Mutations in a minibinder modelled against a histidine phosphatase family protein

Target, from an unclassified Oscillospiraceae bacterium: MKIYIVRHGETDWNGPRRLQGRSDIPLNETGIEEAKITGEALKDVPFAAAFVSPLTRTRQTAELLIRDRHIPVYEDARIIEMCFGVYEGLSVVNPKYLVKDPVYCDVFLNHPDQYEAPEGGETFYEVCARTQDFLNDLAHRQEYADKCVLVVSHGGAIHGMLNQLCFGGDVSRFWGERHMENCEVAVVEAKDGKLTLLEEGKLYY

Starting binder, 80 residues: SLILELAPLLPDFFDLALETEEEVRASGDPDLQAAFERRFAPKYDAYIARNGHGGRRPLSDAEKEELYAWLFRQAFFANI

Predicted starting complex, target first:
């Protein structure tokens, strides 16, 4: 099975670096264009099914990637974005929207293994647990064993999904070398329940 | 620290850093940090020429390098 994992296109909260989480922000014009270009680049990939986070920005991205294919589309709550609770709409970097807790901002970026979730939020361990549960479940689905499948999710959720594969479950390395970009595409192979990263993230726009 | 000393100017510097990040992406340059710093430097100079140093001495070349590297990391690293 080949699993194409795609982060949603740009929204108006990406530019100012505002934490989106569970806030249902739609794609902006740039994000729609990114998704269309990416959909054109992937048009010959024979997706048998799509698995989509239940948020507007991921649904819009998935629709633009699926194009005129007639395939089942499943929403899965396990691949929804990390919840930032009361800090949604704020930023850990932009002074205009800054979370007024410098320790929080530093730990979020540099020490995810020591991160304490704000009220109503999730830890990086909770994100890893639910996203990897999804990926492991998908990897064992025999109906897709020799197929390509599309997964549309979010930056935090995808880093959580790939943490075991890329870093052996080391949450201190959650963010890796760089953050996944809007409409960036990673390809994972699942064979006999074993996951292998075939392609690191790629941009088509 | 340098970043703490510059705190009153950081909102404006971050706006310029976001503009620079968009230009770097549009350029297709694979060396993101080098491209950012080359494009940010003239924006910094123009900003200072227009607005002054906020009552402090001009930054040294080493201090500019520290600021530009820090702004690069903030603008590129935290797009979640």
């Amino acid at each position: 099975m080949k699993i194409y994992i795609v982060r949603h296109g740009e929204t108006d909260w990406n530019g100012p670096r505002r934490l989106q989480g569970r806030s249902d922000i739609p794609l902006n014009e740039t994000g729609i264009e990114e998704a269309k270009i990416t959909g054109e680049a992937l048009k010959d990939v024979p997706f048998a099914a799509a698995f989509v986070s239940p948020l507007t920005r991921t649904r819009q991205t998935a629709e633009l990637l699926i194009r005129d294919r007639h395939i089942p589309v499943y929403e899965d709550a396990r691949i929804i974005e990390m919840c930032f609770g009361v800090y949604e709409g704020l930023s850990v970097v932009n002074p205009k929207y800054l979370v007024k807790d410098p320790v929080y901002c530093d730990v979020f970026l540099n020490h995810p293994d020591q991160y304490e979730a704000p009220e109503g939020g999730e830890t990086f361990y909770e994100v890893c647990a639910r996203t990897q549960d999804f990926l492991n479940d998908l990897a064992h689905r025999q109906e897709y064993a020799d197929k390509c499948v599309l997964v549309v999710s979010h930056g935090g959720a995808i880093h959580g999904m790939l943490n075991q594969l890329c870093f052996g479950g080391d949450v201190s390395r959650f963010w890796g070398e760089r953050h996944m970009e809007n409409c960036e595409v990673a390809v994972v192979e699942a064979k006999d329940g074993k996951l292998t990263l075939l392609e690191e993230g790629k941009l088509y726009y | 620290s340098l970043i703490l000393e510059l705190a009153p100017l950081l909102p404006d510097f971050f706006d310029l850093a976001l503009e620079t990040e968009e230009e770097v992406r549009a350029s297709g340059d694979p060396d993101l940090q080098a491209a950012f710093e080359r494009r940010f430097a003239p924006k910094y100079d123009a900003y200072i020429a227009r607005n002054g140093h906020g009552g402090r001495r001009p930054l040294s070349d080493a201090e500019k390098e520290e600021l530009y590297a820090w702004l690069f990391r903030q603008a590129f690293f935290a797009n979640i």

The site consisted mostly of target loops, with hydrophobic residues such as Val93, Pro95, Phe108 and Trp175 alongside the charged Arg7, Arg17 and Glu181. The binder met it with its first and third helices and its C-terminal loop. All structures and binding outcomes here were predicted, and no affinity was measured. Each round mutated the best binder so far, called the baseline.

Round 1 introduced L32R/I80F. Leu32, in helix 2, had no steady target contact, while the terminal Ile80 lay against target Phe108, Trp175 and His179. The pair came out ahead in the prediction and became the baseline. Arg32 formed a salt bridge with target Glu181. Phe80 kept the isoleucine's partners, added target Leu19, Val92 and Leu109, and made a backbone hydrogen bond to target Arg7. The ring probably filled this hydrophobic pocket better, although either mutation could have contributed.

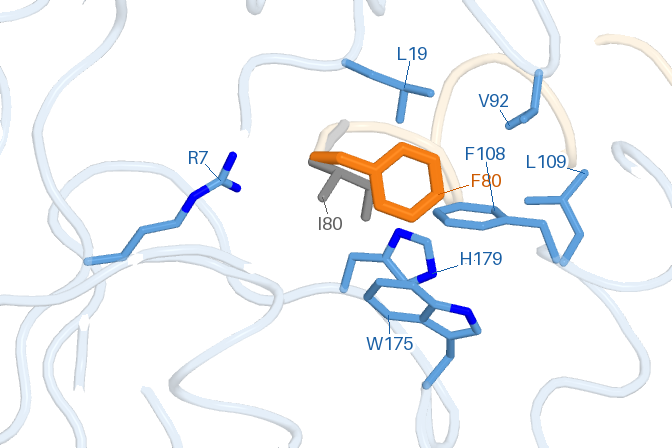
I80F among target Arg7, Leu19, Val92, Phe108, Leu109, Trp175 and His179, with the old side chain gray, the new one orange and the target blue. Throughout, dashed lines are the polar contacts of just the one model drawn; the text follows the consensus of the predictions, so the two can differ.

In round 2, A75Q altered a helix 3 residue whose backbone hydrogen-bonded to target Arg17. The prediction put it far behind. No reliable pose emerged; possibly this close approach left no room for a longer side chain.

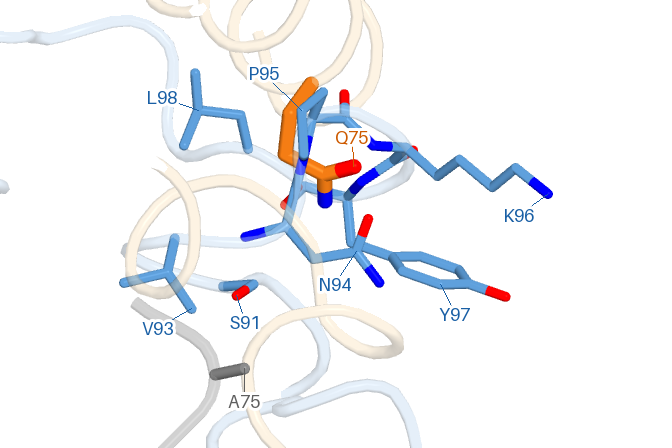
A75Q laid onto the baseline pose near target Val93, Asn94 and Pro95.

Round 3 combined R32K/N79D. Arg32 had paired with target Glu181, and Asn79, in the terminal loop, had hydrogen-bonded to target Asn14, Asn182 and, through its backbone, Arg7, while touching Arg17. This variant also fell far behind in the prediction. Lys32 made no lasting contact, and Asp79 formed a salt bridge with Arg7 and kept Asn14 but lost Asn182 and Arg17. Aspartate lacks the amide's donor group and lysine is shorter than arginine, so both may have mattered.

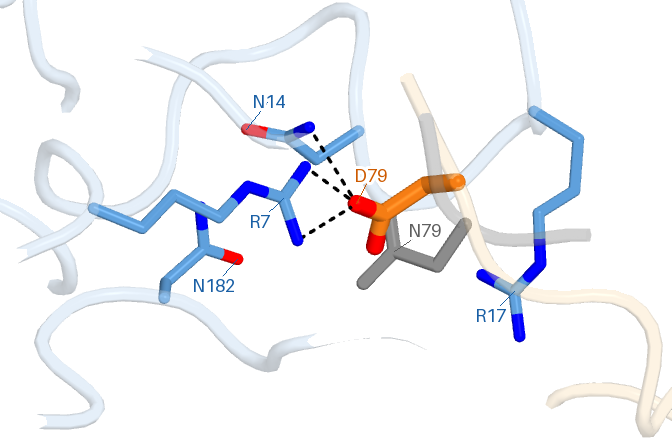
N79D with target Arg7, Asn14, Arg17 and Asn182.

Round 4 tested N79Q alone, lengthening the side chain that bonded to target Asn14 and Asn182. It came out far behind in the prediction and could not be placed confidently. Because the amide was retained, the position appeared sensitive to length.

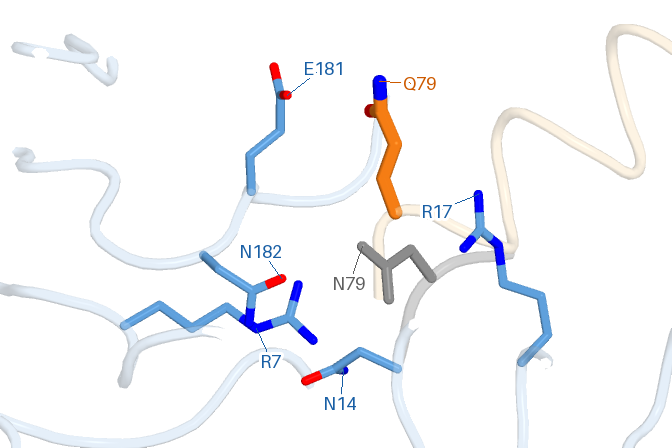
N79Q laid onto the baseline pose beside target Arg7, Asn14 and Asn182.

F14W/L18T followed in round 5. In helix 1, Phe14 had rested against target Arg17, Val93, Asn94 and Pro95, and Leu18 against Arg17. The prediction left the variant far behind, with its pose uncertain. Tryptophan may have been too bulky, or threonine too short and polar.

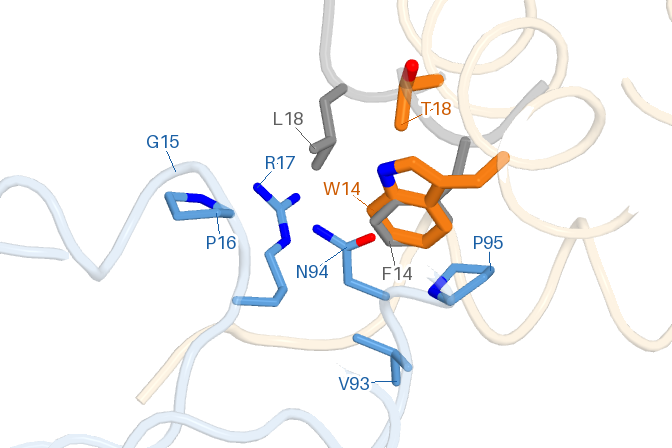
F14W/L18T with target Arg17, Val93, Asn94 and Pro95.

Round 6 made L10A/F77H. Leu10, in helix 1, had only grazed target Pro95; Phe77, in helix 3, had leaned on target Arg178 and made a backbone hydrogen bond to His179. The pair came out far behind in the prediction. Without a dependable pose the cause stayed open, though both mutations reduced hydrophobic surface.

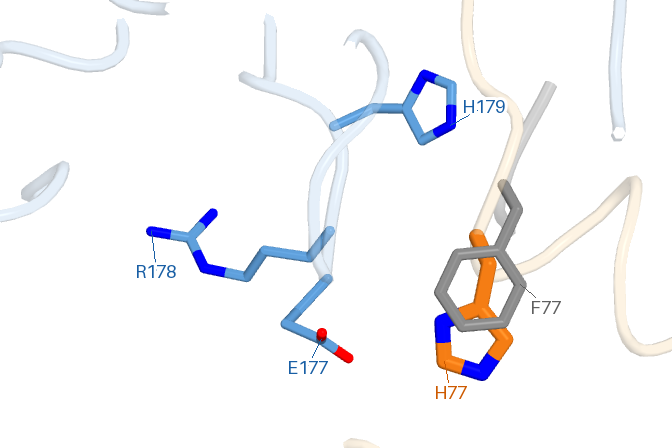
F77H near target Glu177, Arg178 and His179.

In round 7, N79L put a hydrocarbon in place of the amide bonded to target Asn14 and Asn182. Predicted binding dropped far behind the baseline. Leu79 gave up the hydrogen bonds and settled against target Trp175 and His179, while binder Phe80 lost target Leu109 and His179. Leucine apparently both failed the polar partners and disturbed its neighbour.

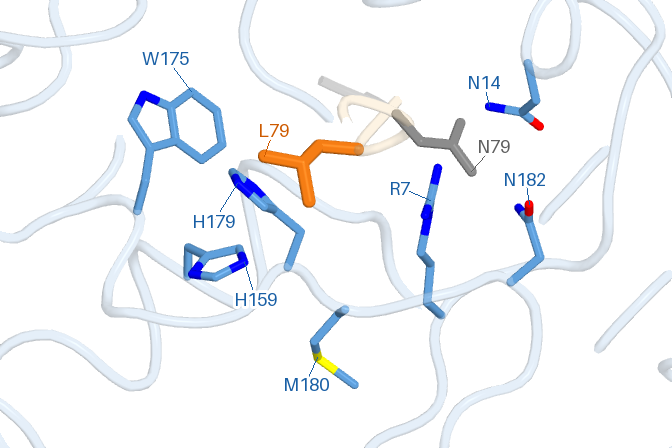
N79L with target Arg7, Asn14, Trp175, His179 and Asn182.

Round 8 paired Q74L/F80I. Gln74, in helix 3, had touched target Val93, and Phe80 had occupied the hydrophobic pocket. The variant came out behind in the prediction. Leu74 still touched Val93, but Ile80 retained only target Phe108 and Trp175 and lost the backbone bond to Arg7. Poorer filling of the pocket was the likelier cause, though it was not isolated.

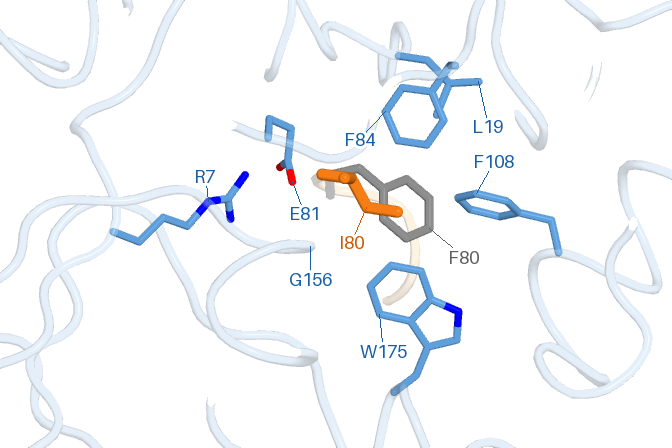
F80I near target Arg7, Leu19, Phe108 and Trp175.

Round 9 applied F77H/F80Y to the rings lying against target Arg178 and in the pocket, respectively. It finished far behind in the prediction, with no trustworthy pose. Burying tyrosine's hydroxyl may have been costly, but F77H, shared with round 6, could have explained both results.

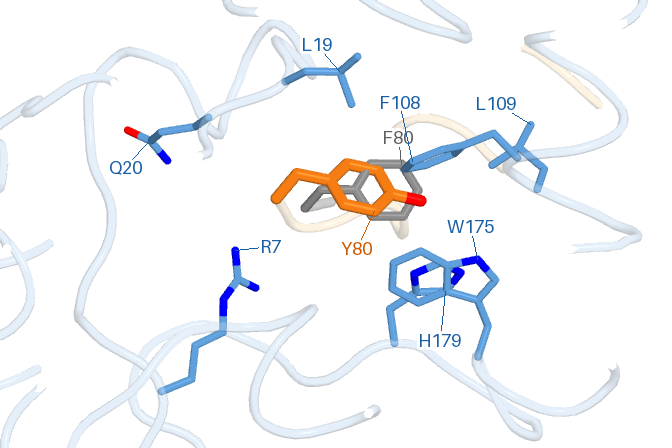
F80Y among target Leu19, Gln20, Phe108, Leu109, Trp175 and His179.

E22R/Q74R made up round 10. Glu22, in helix 1, had no consistent target partner, and Gln74 lay against target Val93. The prediction placed the pair ahead, and both were carried forward. Arg22 formed a salt bridge with target Glu10, while Arg74 kept the Val93 contact. Binder Asn79 gained packing against target Asn14, although Phe80 lost its bond to target Arg7. The charge reversal facing Glu10 offered the simplest explanation, but was not tested alone.

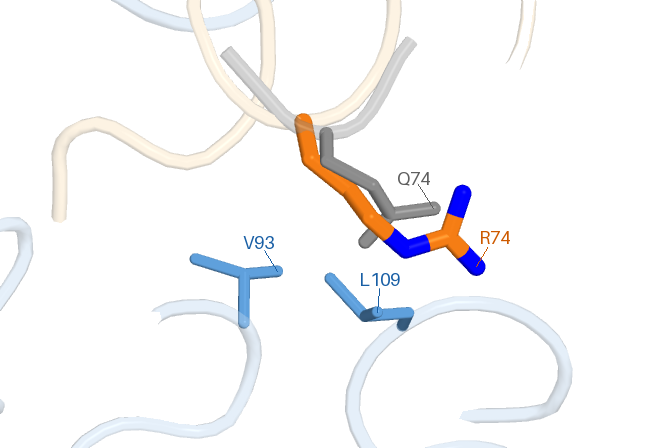
Q74R with target Val93 and Leu109.

In round 11, F14G removed the ring that spanned target Arg17, Val93, Asn94 and Pro95. The mutant came out far behind in the prediction. Gly14 merely brushed Val93 and Pro95, and the binder shifted: its Leu18, Arg22 and Asn79 lost target Arg17, Glu10 and Asn182, respectively, and its Arg25 approached the like-charged Arg17. The ring seemed to hold the whole interface in register, and glycine may also have loosened the helix.

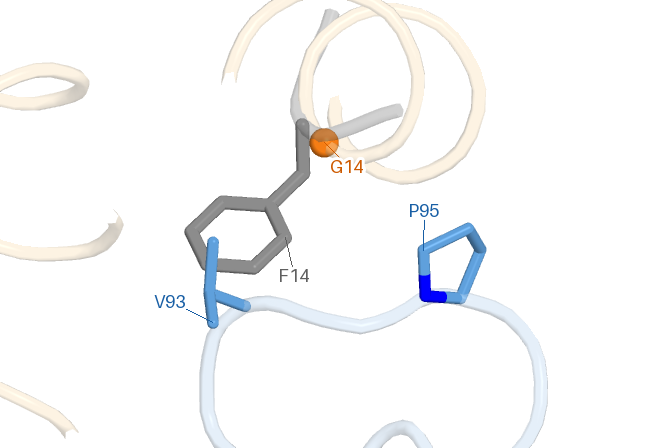
F14G with target Val93 and Pro95, the old binder laid onto the new pose.

Round 12 used E21D to shorten the helix 1 residue salt-bridged to target Arg17. It came out about level in the prediction and was not adopted. Asp21 kept the bridge, suggesting that charge mattered more than length, though binder Arg25 drew near Arg17 and Asn79 stopped packing against target Asn14.

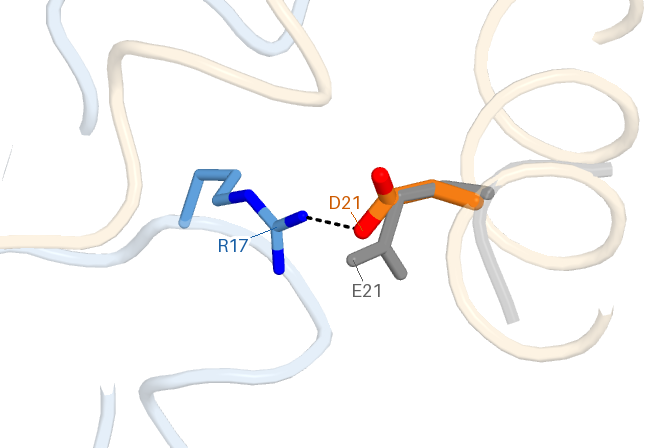
E21D with target Arg17.

Round 13 brought F14L/D15E. Phe14 had covered target Arg17 and Val93 through Pro95, and neighbouring Asp15 had formed a salt bridge with target Lys96. In the prediction, the variant trailed far behind. Leu14 reached only Val93 and Pro95, and Glu15 lost the bridge. The binder's Leu18, Arg22 and Asn79 lost the same partners as in round 11, hinting that leucine could not substitute for the ring, although D15E may have contributed.

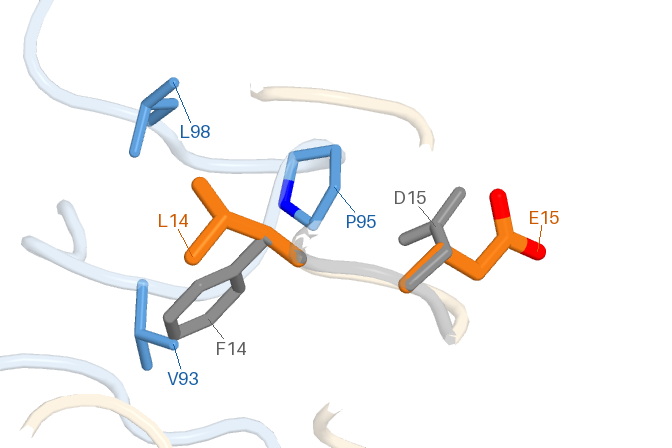
F14L/D15E near target Val93, Pro95 and Leu98, the old binder laid onto the new pose.

Round 14 tested L18V/N79D. Both original residues had touched target Arg17, and Asn79 had also bonded to target Arg7, Asn14 and Asn182. The prediction put this pair behind. Val18 touched target Gly15 and Arg17. Asp79 again formed a salt bridge with Arg7 and lost Asn182, suggesting that the charge did not repay the missing hydrogen bond; valine's weaker helix propensity was another possible cost.

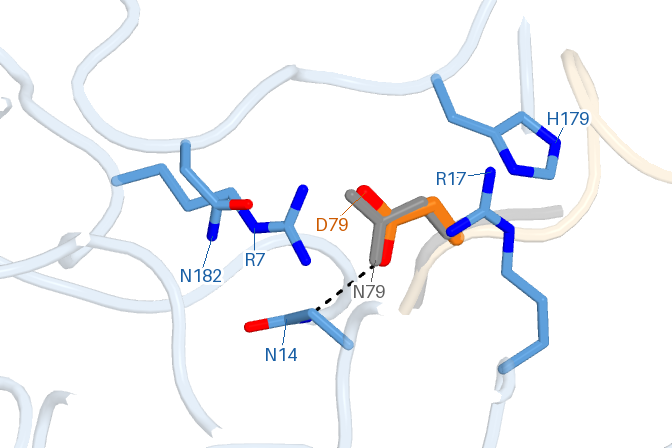
N79D with target Arg7, Asn14, Arg17, His179 and Asn182.

In round 15, A78G removed a methyl group in the terminal loop that had rested on target Val93. It came out ahead in the prediction and joined the baseline. Gly78 only skimmed target Arg17 and Val93, so contacts did not explain the gain. Glycine's backbone freedom may have helped seat the next two residues.

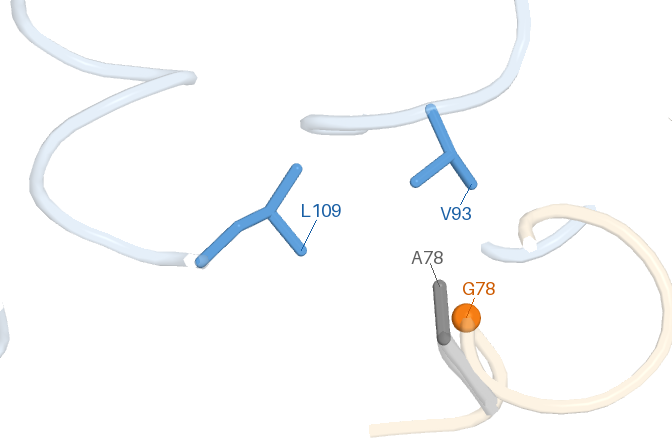
A78G near target Val93 and Leu109.

Round 16 combined F14T/R32A, replacing the ring over target Arg17 and Val93 through Pro95 and the arginine paired with target Glu181. The prediction set it far behind. Thr14 touched only Asn94 and Pro95, Ala32 had no steady partner, and binder Leu10 lost Pro95, although Phe80 picked up target Leu19. Losing either the ring or the salt bridge could have been responsible.

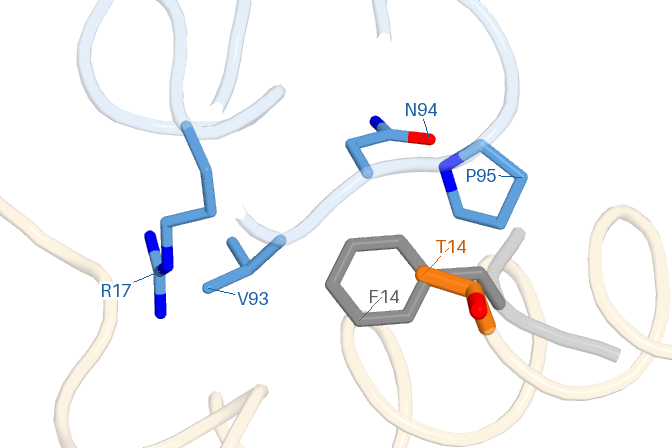
F14T with target Arg17, Val93, Asn94 and Pro95.

In round 17, R22H/R25W replaced helix 1 arginines that had formed salt bridges with target Glu10 and Glu181, respectively. The variant came out behind in the prediction. His22 held no stable contact, and Trp25 lay against target Glu181 and Leu203. That packing apparently did not compensate for the lost charge pairs.

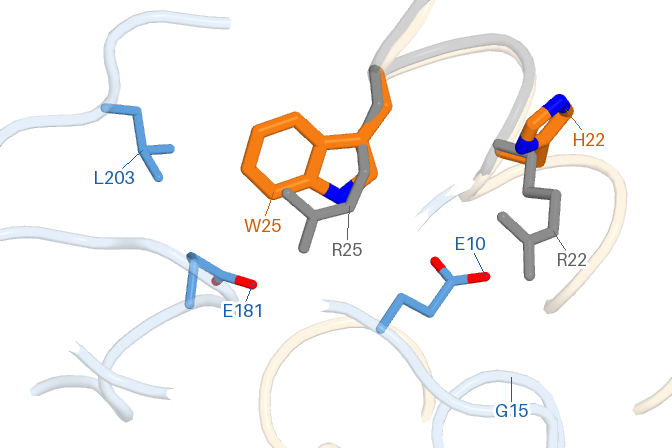
R22H/R25W with target Glu10, Gly15, Glu181 and Leu203.

The best design was that of round 15, carrying E22R/L32R/Q74R/A78G/I80F. It came out far ahead of the starting binder in the prediction, with a confidently modelled interface in which Phe80 again bonded to target Arg7.

Final binder: SLILELAPLLPDFFDLALETEREVRASGDPDRQAAFERRFAPKYDAYIARNGHGGRRPLSDAEKEELYAWLFRRAFFGNF

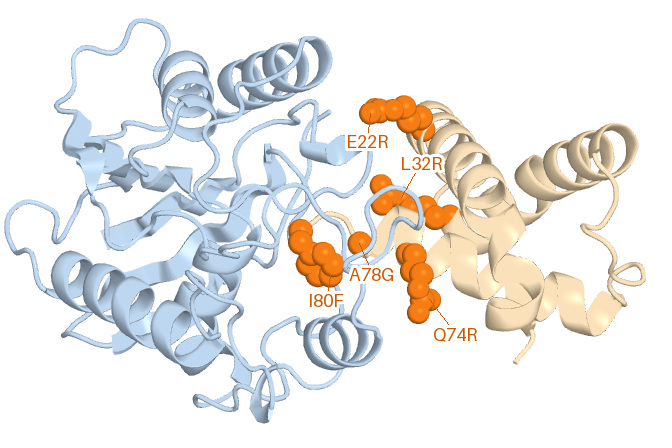
The final complex, with the target pale blue, the binder pale orange and side chains differing from the start as orange spheres.

Overall, the predictions favored a binder with phenylalanine at 14, across target Arg17 and Val93 through Pro95, and at 80, in the pocket of target Val92, Phe108, Leu109, Trp175 and His179. Position 79 was best served by asparagine, hydrogen-bonded to target Arg7, Asn14 and Asn182, with glycine before it at 78. Around these, the favored design matched charges: arginine at 22 for target Glu10, arginines at 25 and 32 for Glu181, aspartate at 15 for Lys96, and either acidic residue at 21 for Arg17. The predictions argued against glutamine at 75, glycine at 14, and a longer or nonpolar side chain at 79. On the weaker evidence of paired mutations, they also disfavored other replacements of Phe14 or Phe80, histidine at 77, aspartate at 79, and removal of the arginines facing the target's glutamates.